# Mutating a minibinder against vanillate O-demethylase oxidoreductase VanB

The target was vanillate O-demethylase oxidoreductase VanB from *Lysobacter lacus*, possibly a single domain of it.

Target sequence: MQATTDAIERSIVINAPRERVWRALTDTTEFGTWFGAKLQGQSFTAGQRVRGPITSCGHEHIDFDVVVERIEPQTVLAYRWHPYPVDPSVDYSAETPTLVTFTLSEAPDGATRVTVVESGFEQVPPARRLEAFRMNDRGWAAQLDCLARHVEHA

Starting binder: SRRRLTPEELRQNPEAQQLLREIREAFRRAKRDPAARAASAARYRELMDRLFALIDKYNVPAKDFFTGMYGYAIIELRQR

Modelled complex:
Amino acid sequence: MQATTDAIERSIVINAPRERVWRALTDTTEFGTWFGAKLQGQSFTAGQRVRGPITSCGHEHIDFDVVVERIEPQTVLAYRWHPYPVDPSVDYSAETPTLVTFTLSEAPDGATRVTVVESGFEQVPPARRLEAFRMNDRGWAAQLDCLARHVEHA
Amino acid sequence: SRRRLTPEELRQNPEAQQLLREIREAFRRAKRDPAARAASAARYRELMDRLFALIDKYNVPAKDFFTGMYGYAIIELRQR
């Protein structure tokens, strides 16, 4: 994990036990609820593709489309995707995907820290690398807030 | 003074719903059909401009209408 412009790192503390937070991350119906994607009936299983249309307003034309790299119960969910896939004229499937890694750790008073790291931006084509980094960085900040609200106000 | 809608009221507006449907169709066509890609991408951009004009007409903050992972991206691209 690098503290460079090659990787995004964002964290949030959620006032809930690790098991509850883990379910929100790994039950595809729950993930789809806070993230904004229609994923029900699928499973986050290492090596499997998880795919469905984005449901966030204004983006329903973009797919959530990942290949799960790693899942370690209550600790790590990692998957690969293409960052910032918003240009209809670009075939992103030809690019090397970035890696998104969610990690859970303990926080005070029985709370859970969720850290998301997206890494591998050095393999994104130079012409769009910085833009993809900056946009996904803001996107992850917003999505961690959505996750916390989902878990804490259920 | 201009008429205001909430983000949710605008999402239910028939013109907004039609634009969002056409945006999805143009985006999907550009992705799946190389022969139509340039024209479909141009139409996508035109439709997005019209959606932003509709958002402005009803005085909805764009950040409250475009949500999720890519909300800031679309807003910033238009402003640049």

Every structure and binding outcome described here was predicted by computation, not measured.

## T67E+Y70F

Both mutations fell in the binder's loop before helix 4. Thr67 had hydrogen-bonded to the target's Cys57 and His59, and Tyr70 had rested against the target's His59, Ile62, Tyr84, Pro85 and Val86.

Introducing T67E+Y70F was predicted to weaken binding, so the starting design remained the current lead. Glu67 made none of those hydrogen bonds, and Phe70 reached the target's Ile54 but left Tyr84 and Val86. Either loss could have loosened the loop.

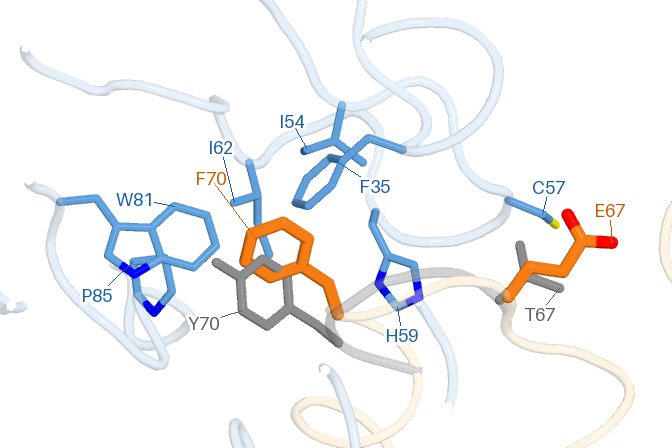
T67E+Y70F near the target's Cys57, His59, Ile62 and Pro85, with old side chains gray, new ones orange and target residues blue. Only one of the repeated predictions is pictured each time, with dashes for its possible hydrogen bonds; the description keeps to bonds found in a majority of the models.

## K31Q+M69F

The binder's Lys31, in helix 2, had hydrogen-bonded to the target backbone at Asp87 and Val90. Its loop residue Met69 had occupied a pocket formed by the target's Phe35, Trp81, Asn136, Gly139, Trp140 and Gln143.

K31Q+M69F was a predicted gain for binding and became the current lead. Gln31 bonded to the target backbone at Pro88 and Val90, while Phe69 met the same pocket residues as methionine. A rigid ring plausibly suited that aromatic lining, although the two mutations' contributions were not separated.

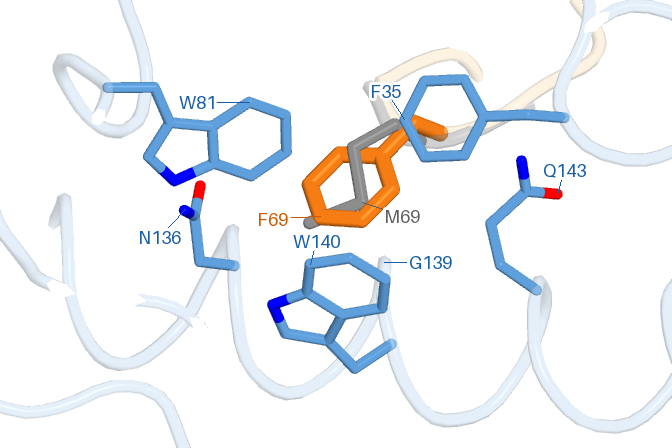
M69F among the target's Phe35, Trp81, Asn136, Gly139, Trp140 and Gln143.

## F27L

Phe27, in binder helix 2, had lain against the target's His61, Val86, Asp87 and Pro88.

In the prediction, F27L came out far behind the current lead and was discarded. Leu27 kept only His61 and Pro88, and the binder's Gln31 lost its hydrogen bonds to the target. Leucine was apparently too small to span this surface and steady the neighboring contacts.

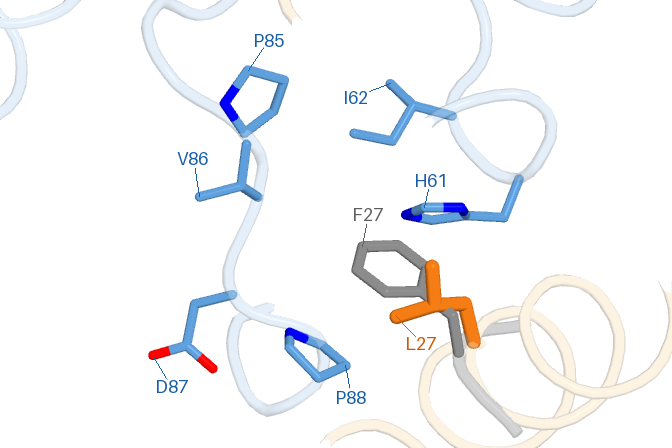
F27L beside the target's His61, Val86, Asp87 and Pro88.

## Y72F

Tyr72, in binder helix 4, had touched the target's Met135 and Arg138 and hydrogen-bonded to the arginine.

With Y72F, the binder was expected to bind about as tightly, and tyrosine was retained. Phe72 still leaned on Arg138 but gave up the hydrogen bond and Met135. The hydroxyl therefore seemed to contribute little.

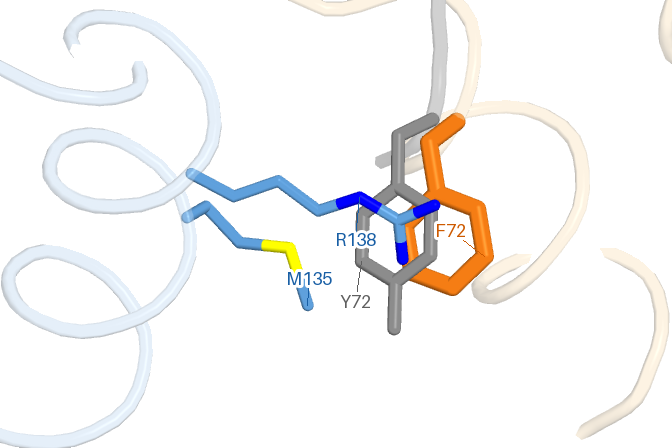
Y72F next to the target's Met135 and Arg138.

## F27Y+F69M

The binder's Phe27 had covered the target's His61 and Val86 to Pro88, while Phe69 had filled the pocket around the target's Trp81 and Trp140.

Introducing F27Y+F69M weakened predicted binding, and neither mutation was kept. Tyr27 gained a hydrogen bond to the backbone of the target's Pro85 but lost Val86 and Asp87. Met69 touched the same residues as phenylalanine. The cost could have come from the shifted ring at 27, a looser fit at 69, or both.

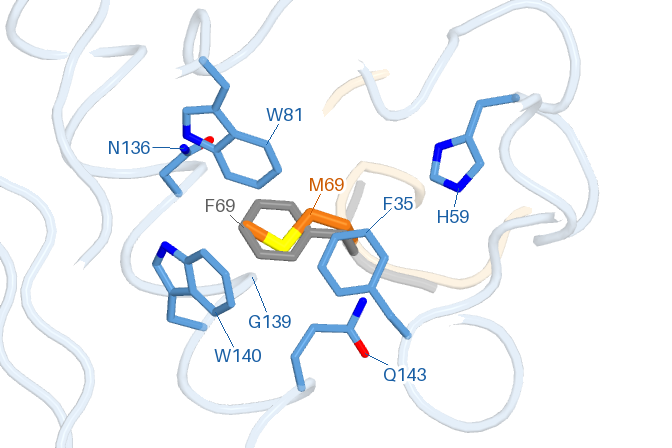
F69M in the target pocket containing Phe35, Trp81 and Trp140.

## F65H

The binder's loop residue Phe65 had rested on the target's Cys57.

F65H was a computed loss for binding and was rejected. His65 still touched Cys57, so the contacts did not explain the result. The more polar ring may have been a poorer partner for cysteine.

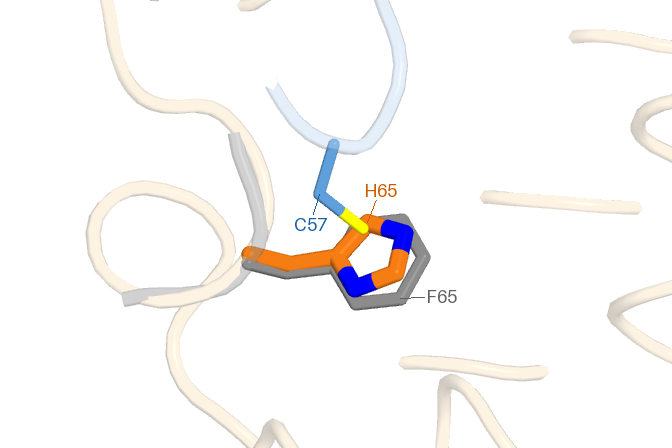
F65H beside the target's Cys57.

## G71L+Y72R

At the start of binder helix 4, Gly71 had only grazed the target's His59, and Tyr72 had met the target's Met135 and Arg138.

The models placed G71L+Y72R behind the current lead, which stood. Leu71 added no real contact, and Arg72 brought a positive charge close to Arg138. Repulsion was a plausible cause, but replacing the glycine could also have mattered.

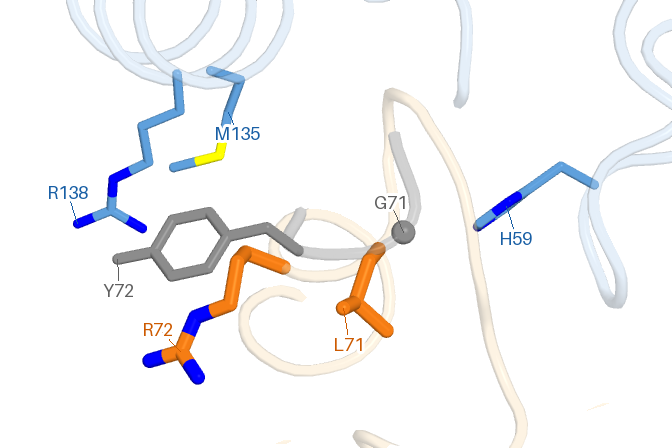
G71L+Y72R near the target's His59, Met135 and Arg138.

## Y70W

In the current lead, the binder's Tyr70 had touched the target's His59, Tyr84, Pro85, Val86 and Asn136. Its hydrogen bonds had gone to His59, Asn136 and the Tyr84 backbone.

With Y70W, the binder was expected to bind more tightly, and this mutant became the current lead. Trp70 gave up the bond to Tyr84, kept those to His59 and Asn136, and reached the target's Ile62 and Trp81. The larger indole probably filled this hollow better while still offering a hydrogen-bond donor.

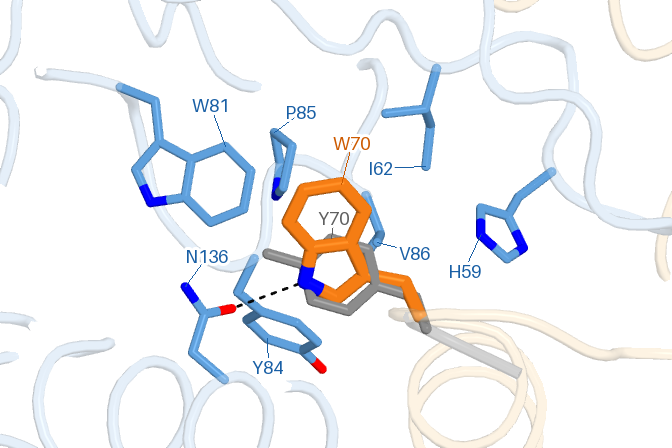
Y70W among the target's His59, Ile62, Trp81, Tyr84, Pro85, Val86 and Asn136.

## R37Q+A41L

In binder helix 3, Arg37 had touched the target's Ser89, and Ala41 had sat against its Pro88 and Ser89.

Introducing R37Q+A41L was predicted to weaken binding greatly, so the pair was dropped. Gln37 retained Ser89, whereas Leu41 kept only Pro88. The binder's Phe27 also lost the target's Ile62 and Asp87, and Gln31 lost its bond to Pro88. Leucine's bulk may have displaced this target loop, though R37Q could have shared the blame.

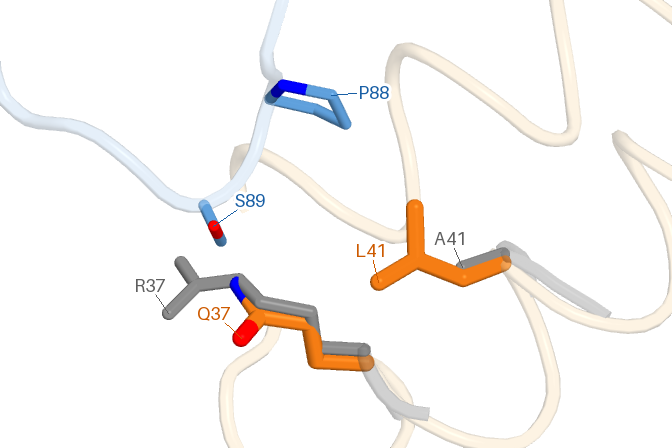
R37Q+A41L near the target's Pro88 and Ser89, with the old binder laid onto the new pose.

## R24K+F27L

In binder helix 2, Arg24 had lain along the target's Glu60 and His61. Phe27 had by now covered the target's His61, Ile62, Val86, Asp87 and Pro88.

R24K+F27L was a large predicted loss for binding and was discarded. Lys24 preserved the arginine's contacts, but Leu27 again held only His61 and Pro88, and the binder's Gln31 again lost its hydrogen bonds. The resemblance to F27L alone pointed to leucine as the main cause.

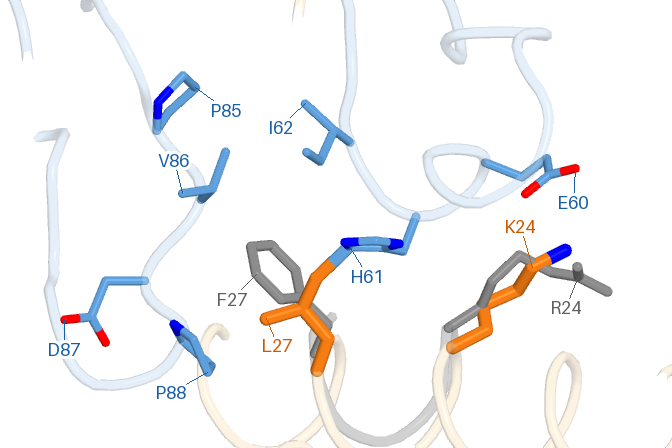
R24K+F27L beside the target's Glu60, His61, Ile62 and Pro88.

## R28T+F69L

Arg28, in binder helix 2, had formed a salt bridge with the target's Asp63 and a hydrogen bond to its Glu60 backbone. The binder's Phe69 had occupied the aromatic pocket.

R28T+F69L came out far behind the current lead in the models and was not adopted. Thr28 made no lasting contact, and Leu69 no longer reached the target's Phe35 or Asn136. Both the broken salt bridge and an underfilled pocket could have contributed.

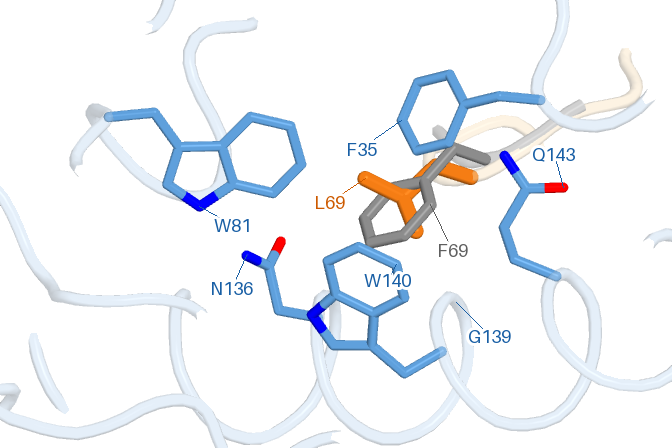
F69L among the target's Phe35, Trp81, Asn136 and Trp140.

## F27W+L77M

The binder's Phe27 had spanned the target's His61, Ile62 and Val86 to Pro88. Leu77, in binder helix 4, had touched the target's Val86.

With F27W+L77M, the binder was expected to bind more tightly, making this mutant the current lead. Trp27 kept all of phenylalanine's partners and added a hydrogen bond to the His61 backbone, while Met77 extended to Asp87. The binder's Arg28 lost its bond to the target's Glu60. Broad coverage with an added polar anchor probably helped at 27, but neither mutation was tested alone.

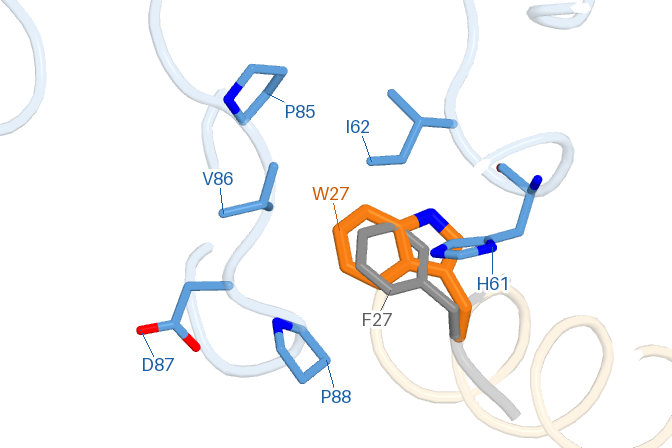
F27W against the target's His61, Ile62, Val86, Asp87 and Pro88.

## Y44W+R80K

Tyr44, in binder helix 3, had touched the target's His61 and Pro88 and hydrogen-bonded to the histidine. The binder's terminal Arg80 had formed a salt bridge with the target's Glu131.

Introducing Y44W+R80K weakened predicted binding, so the current lead was unchanged. Lys80 maintained the salt bridge, whereas Trp44 kept Pro88 but lost His61 entirely. That made position 44 the likelier source of the loss.

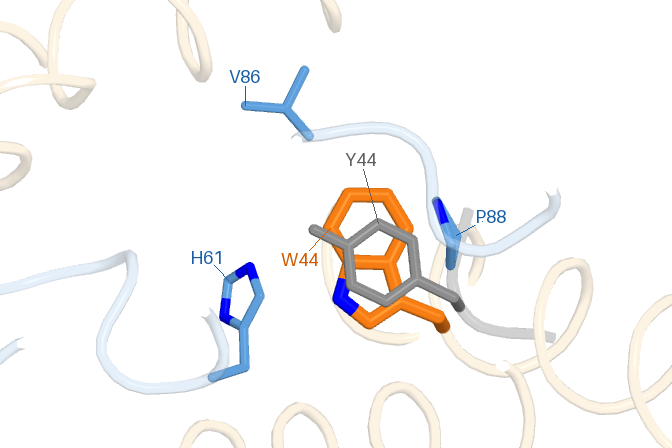
Y44W near the target's His61, Val86 and Pro88.

## G68T

The binder's loop residue Gly68 had made only glancing contact with the target's Ser56, His59 and Gln143.

G68T was a large computed loss for binding and was rejected. Thr68 actually gained contacts from Ser56 to His59, including hydrogen bonds to Cys57 and His59. However, the binder's Thr67 lost its bond to His59, and Trp70 lost the target's Ile62. The branched side chain seemed to have distorted the loop at its neighbors' expense.

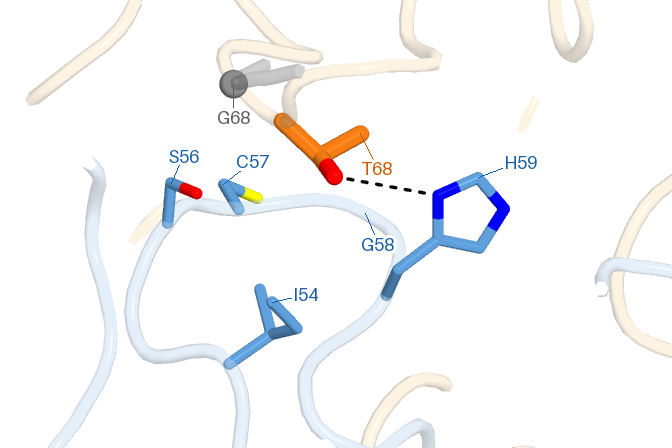
G68T beside the target's Ser56, Cys57, Gly58 and His59.

## G71A

Gly71, at the start of binder helix 4, had just brushed the target's His59.

G71A was predicted to fall behind the current lead and was set aside. Ala71 gained nothing, while the binder's Thr67 lost its bond to His59 and Met77 lost the target's Asp87. Together with the earlier leucine mutant, this suggested that the site needed glycine's small size or backbone freedom.

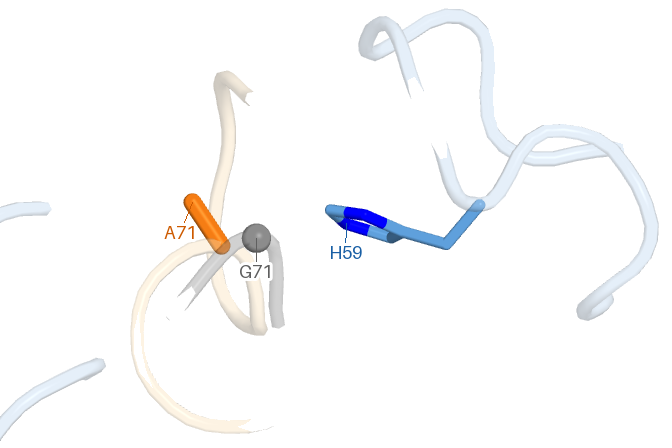
G71A next to the target's His59.

## Y44H

The binder's Tyr44 had bridged the target's His61 and Pro88, hydrogen-bonding to the former.

With Y44H, the binder was expected to bind far less tightly, so tyrosine stayed. Like tryptophan before it, His44 touched Pro88 but missed His61. Tyrosine's shape and distal hydroxyl apparently gave it a reach that neither replacement could match.

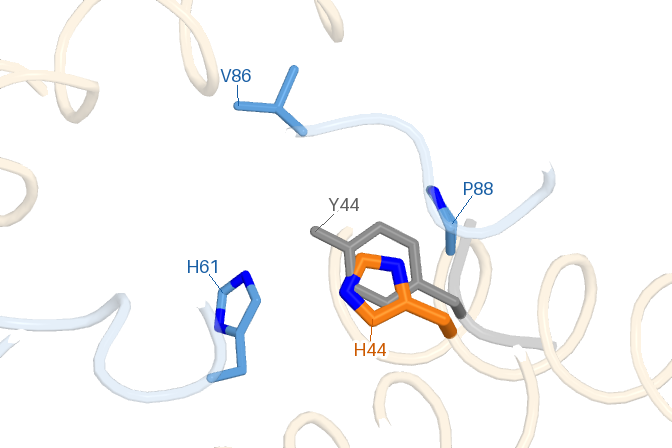
Y44H near the target's His61, Val86 and Pro88.

## F69W

The binder's Phe69 had nestled among the target's Phe35, Trp81, Asn136, Gly139, Trp140 and Gln143.

Introducing F69W weakened predicted binding greatly, and the mutant was discarded. Trp69 lay against the target's Met135, Arg138 and Gly139, away from the aromatic lining. The binder's Trp70 also lost the target's Trp81 and Tyr84, and Thr67 lost its bond to His59. The indole was probably too large for the pocket and shifted the loop.

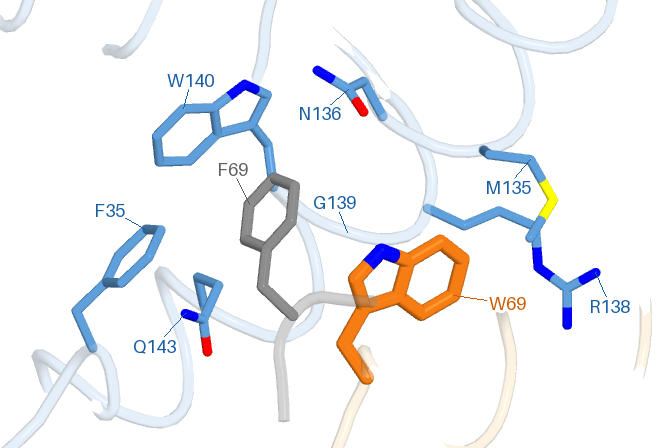
F69W near the target's Phe35, Met135, Arg138, Gly139 and Trp140.

## T67P+F69R

The binder's Thr67 had hydrogen-bonded to the target's Cys57 and His59, and Phe69 had filled the aromatic pocket.

T67P+F69R was a large predicted loss for binding and was not kept. Pro67, lacking both a hydroxyl and a backbone NH, bonded only to the target's Ser56. Arg69 retained just Gly139 and Gln143, and the binder's Trp70 lost the target's Trp81, Tyr84 and Asn136. Either the missing anchor or a charge at a largely nonpolar pocket could have unseated the loop.

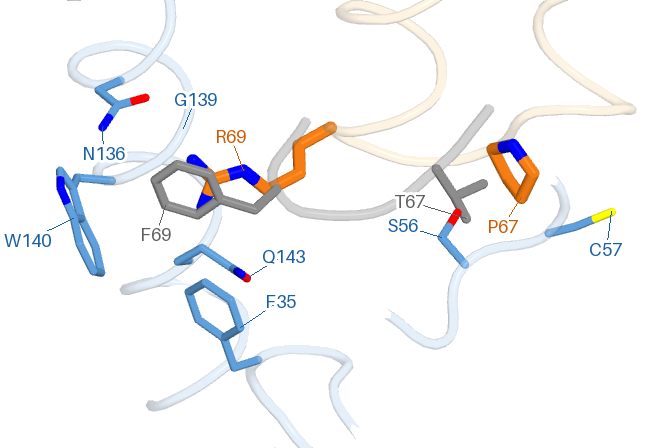
T67P+F69R near the target's Ser56, Cys57, Gly139 and Gln143.

## The resulting design

The best design combined F27W+K31Q+M69F+Y70W+L77M. It was predicted to bind far better than the starting binder, with a confidently modelled interface.

Final binder: SRRRLTPEELRQNPEAQQLLREIREAWRRAQRDPAARAASAARYRELMDRLFALIDKYNVPAKDFFTGFWGYAIIEMRQR

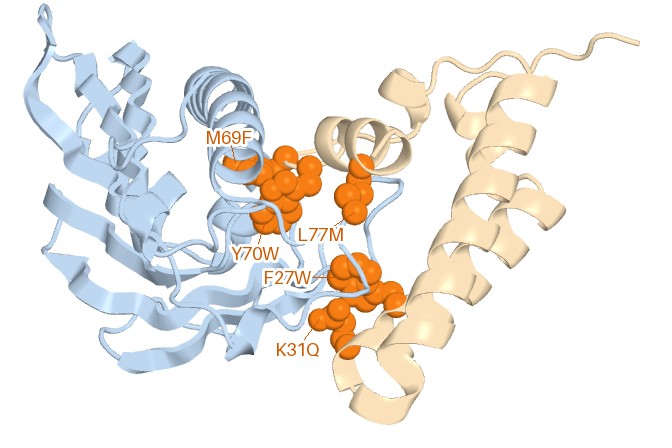
The whole final complex, with the target pale blue, the binder pale orange and side chains that differ from the start as orange spheres.

## What the target wants from a binder

The predictions favored an interface carried by aromatic side chains of well-matched size. Binder position 69 did best with phenylalanine in the pocket lined by the target's Phe35, Trp81 and Trp140. Tryptophan fitted poorly there, and mutants containing leucine or arginine also fared badly. Position 70 favored tryptophan, which reached the target's Ile62 and Trp81 while bonding to Asn136.

Across the target's His61 and Pro88, the models preferred a broad ring at binder position 27, with tryptophan in the best design and leucine a large loss. Position 44 favored tyrosine, which reached both target residues.

The binder's loop was best left with Phe65 against the target's Cys57, Thr67 as a hydrogen-bonding anchor, and glycines at 68 and 71. Gln31 and Met77 were carried forward without separate evidence of benefit, and the Tyr72 hydroxyl appeared dispensable. More tentatively, the predictions argued against bulk at binder position 41, positive charge beside the target's Arg138, and removal of the binder's Arg28. New contacts did not improve predicted binding when they came at the expense of the loop's existing fit.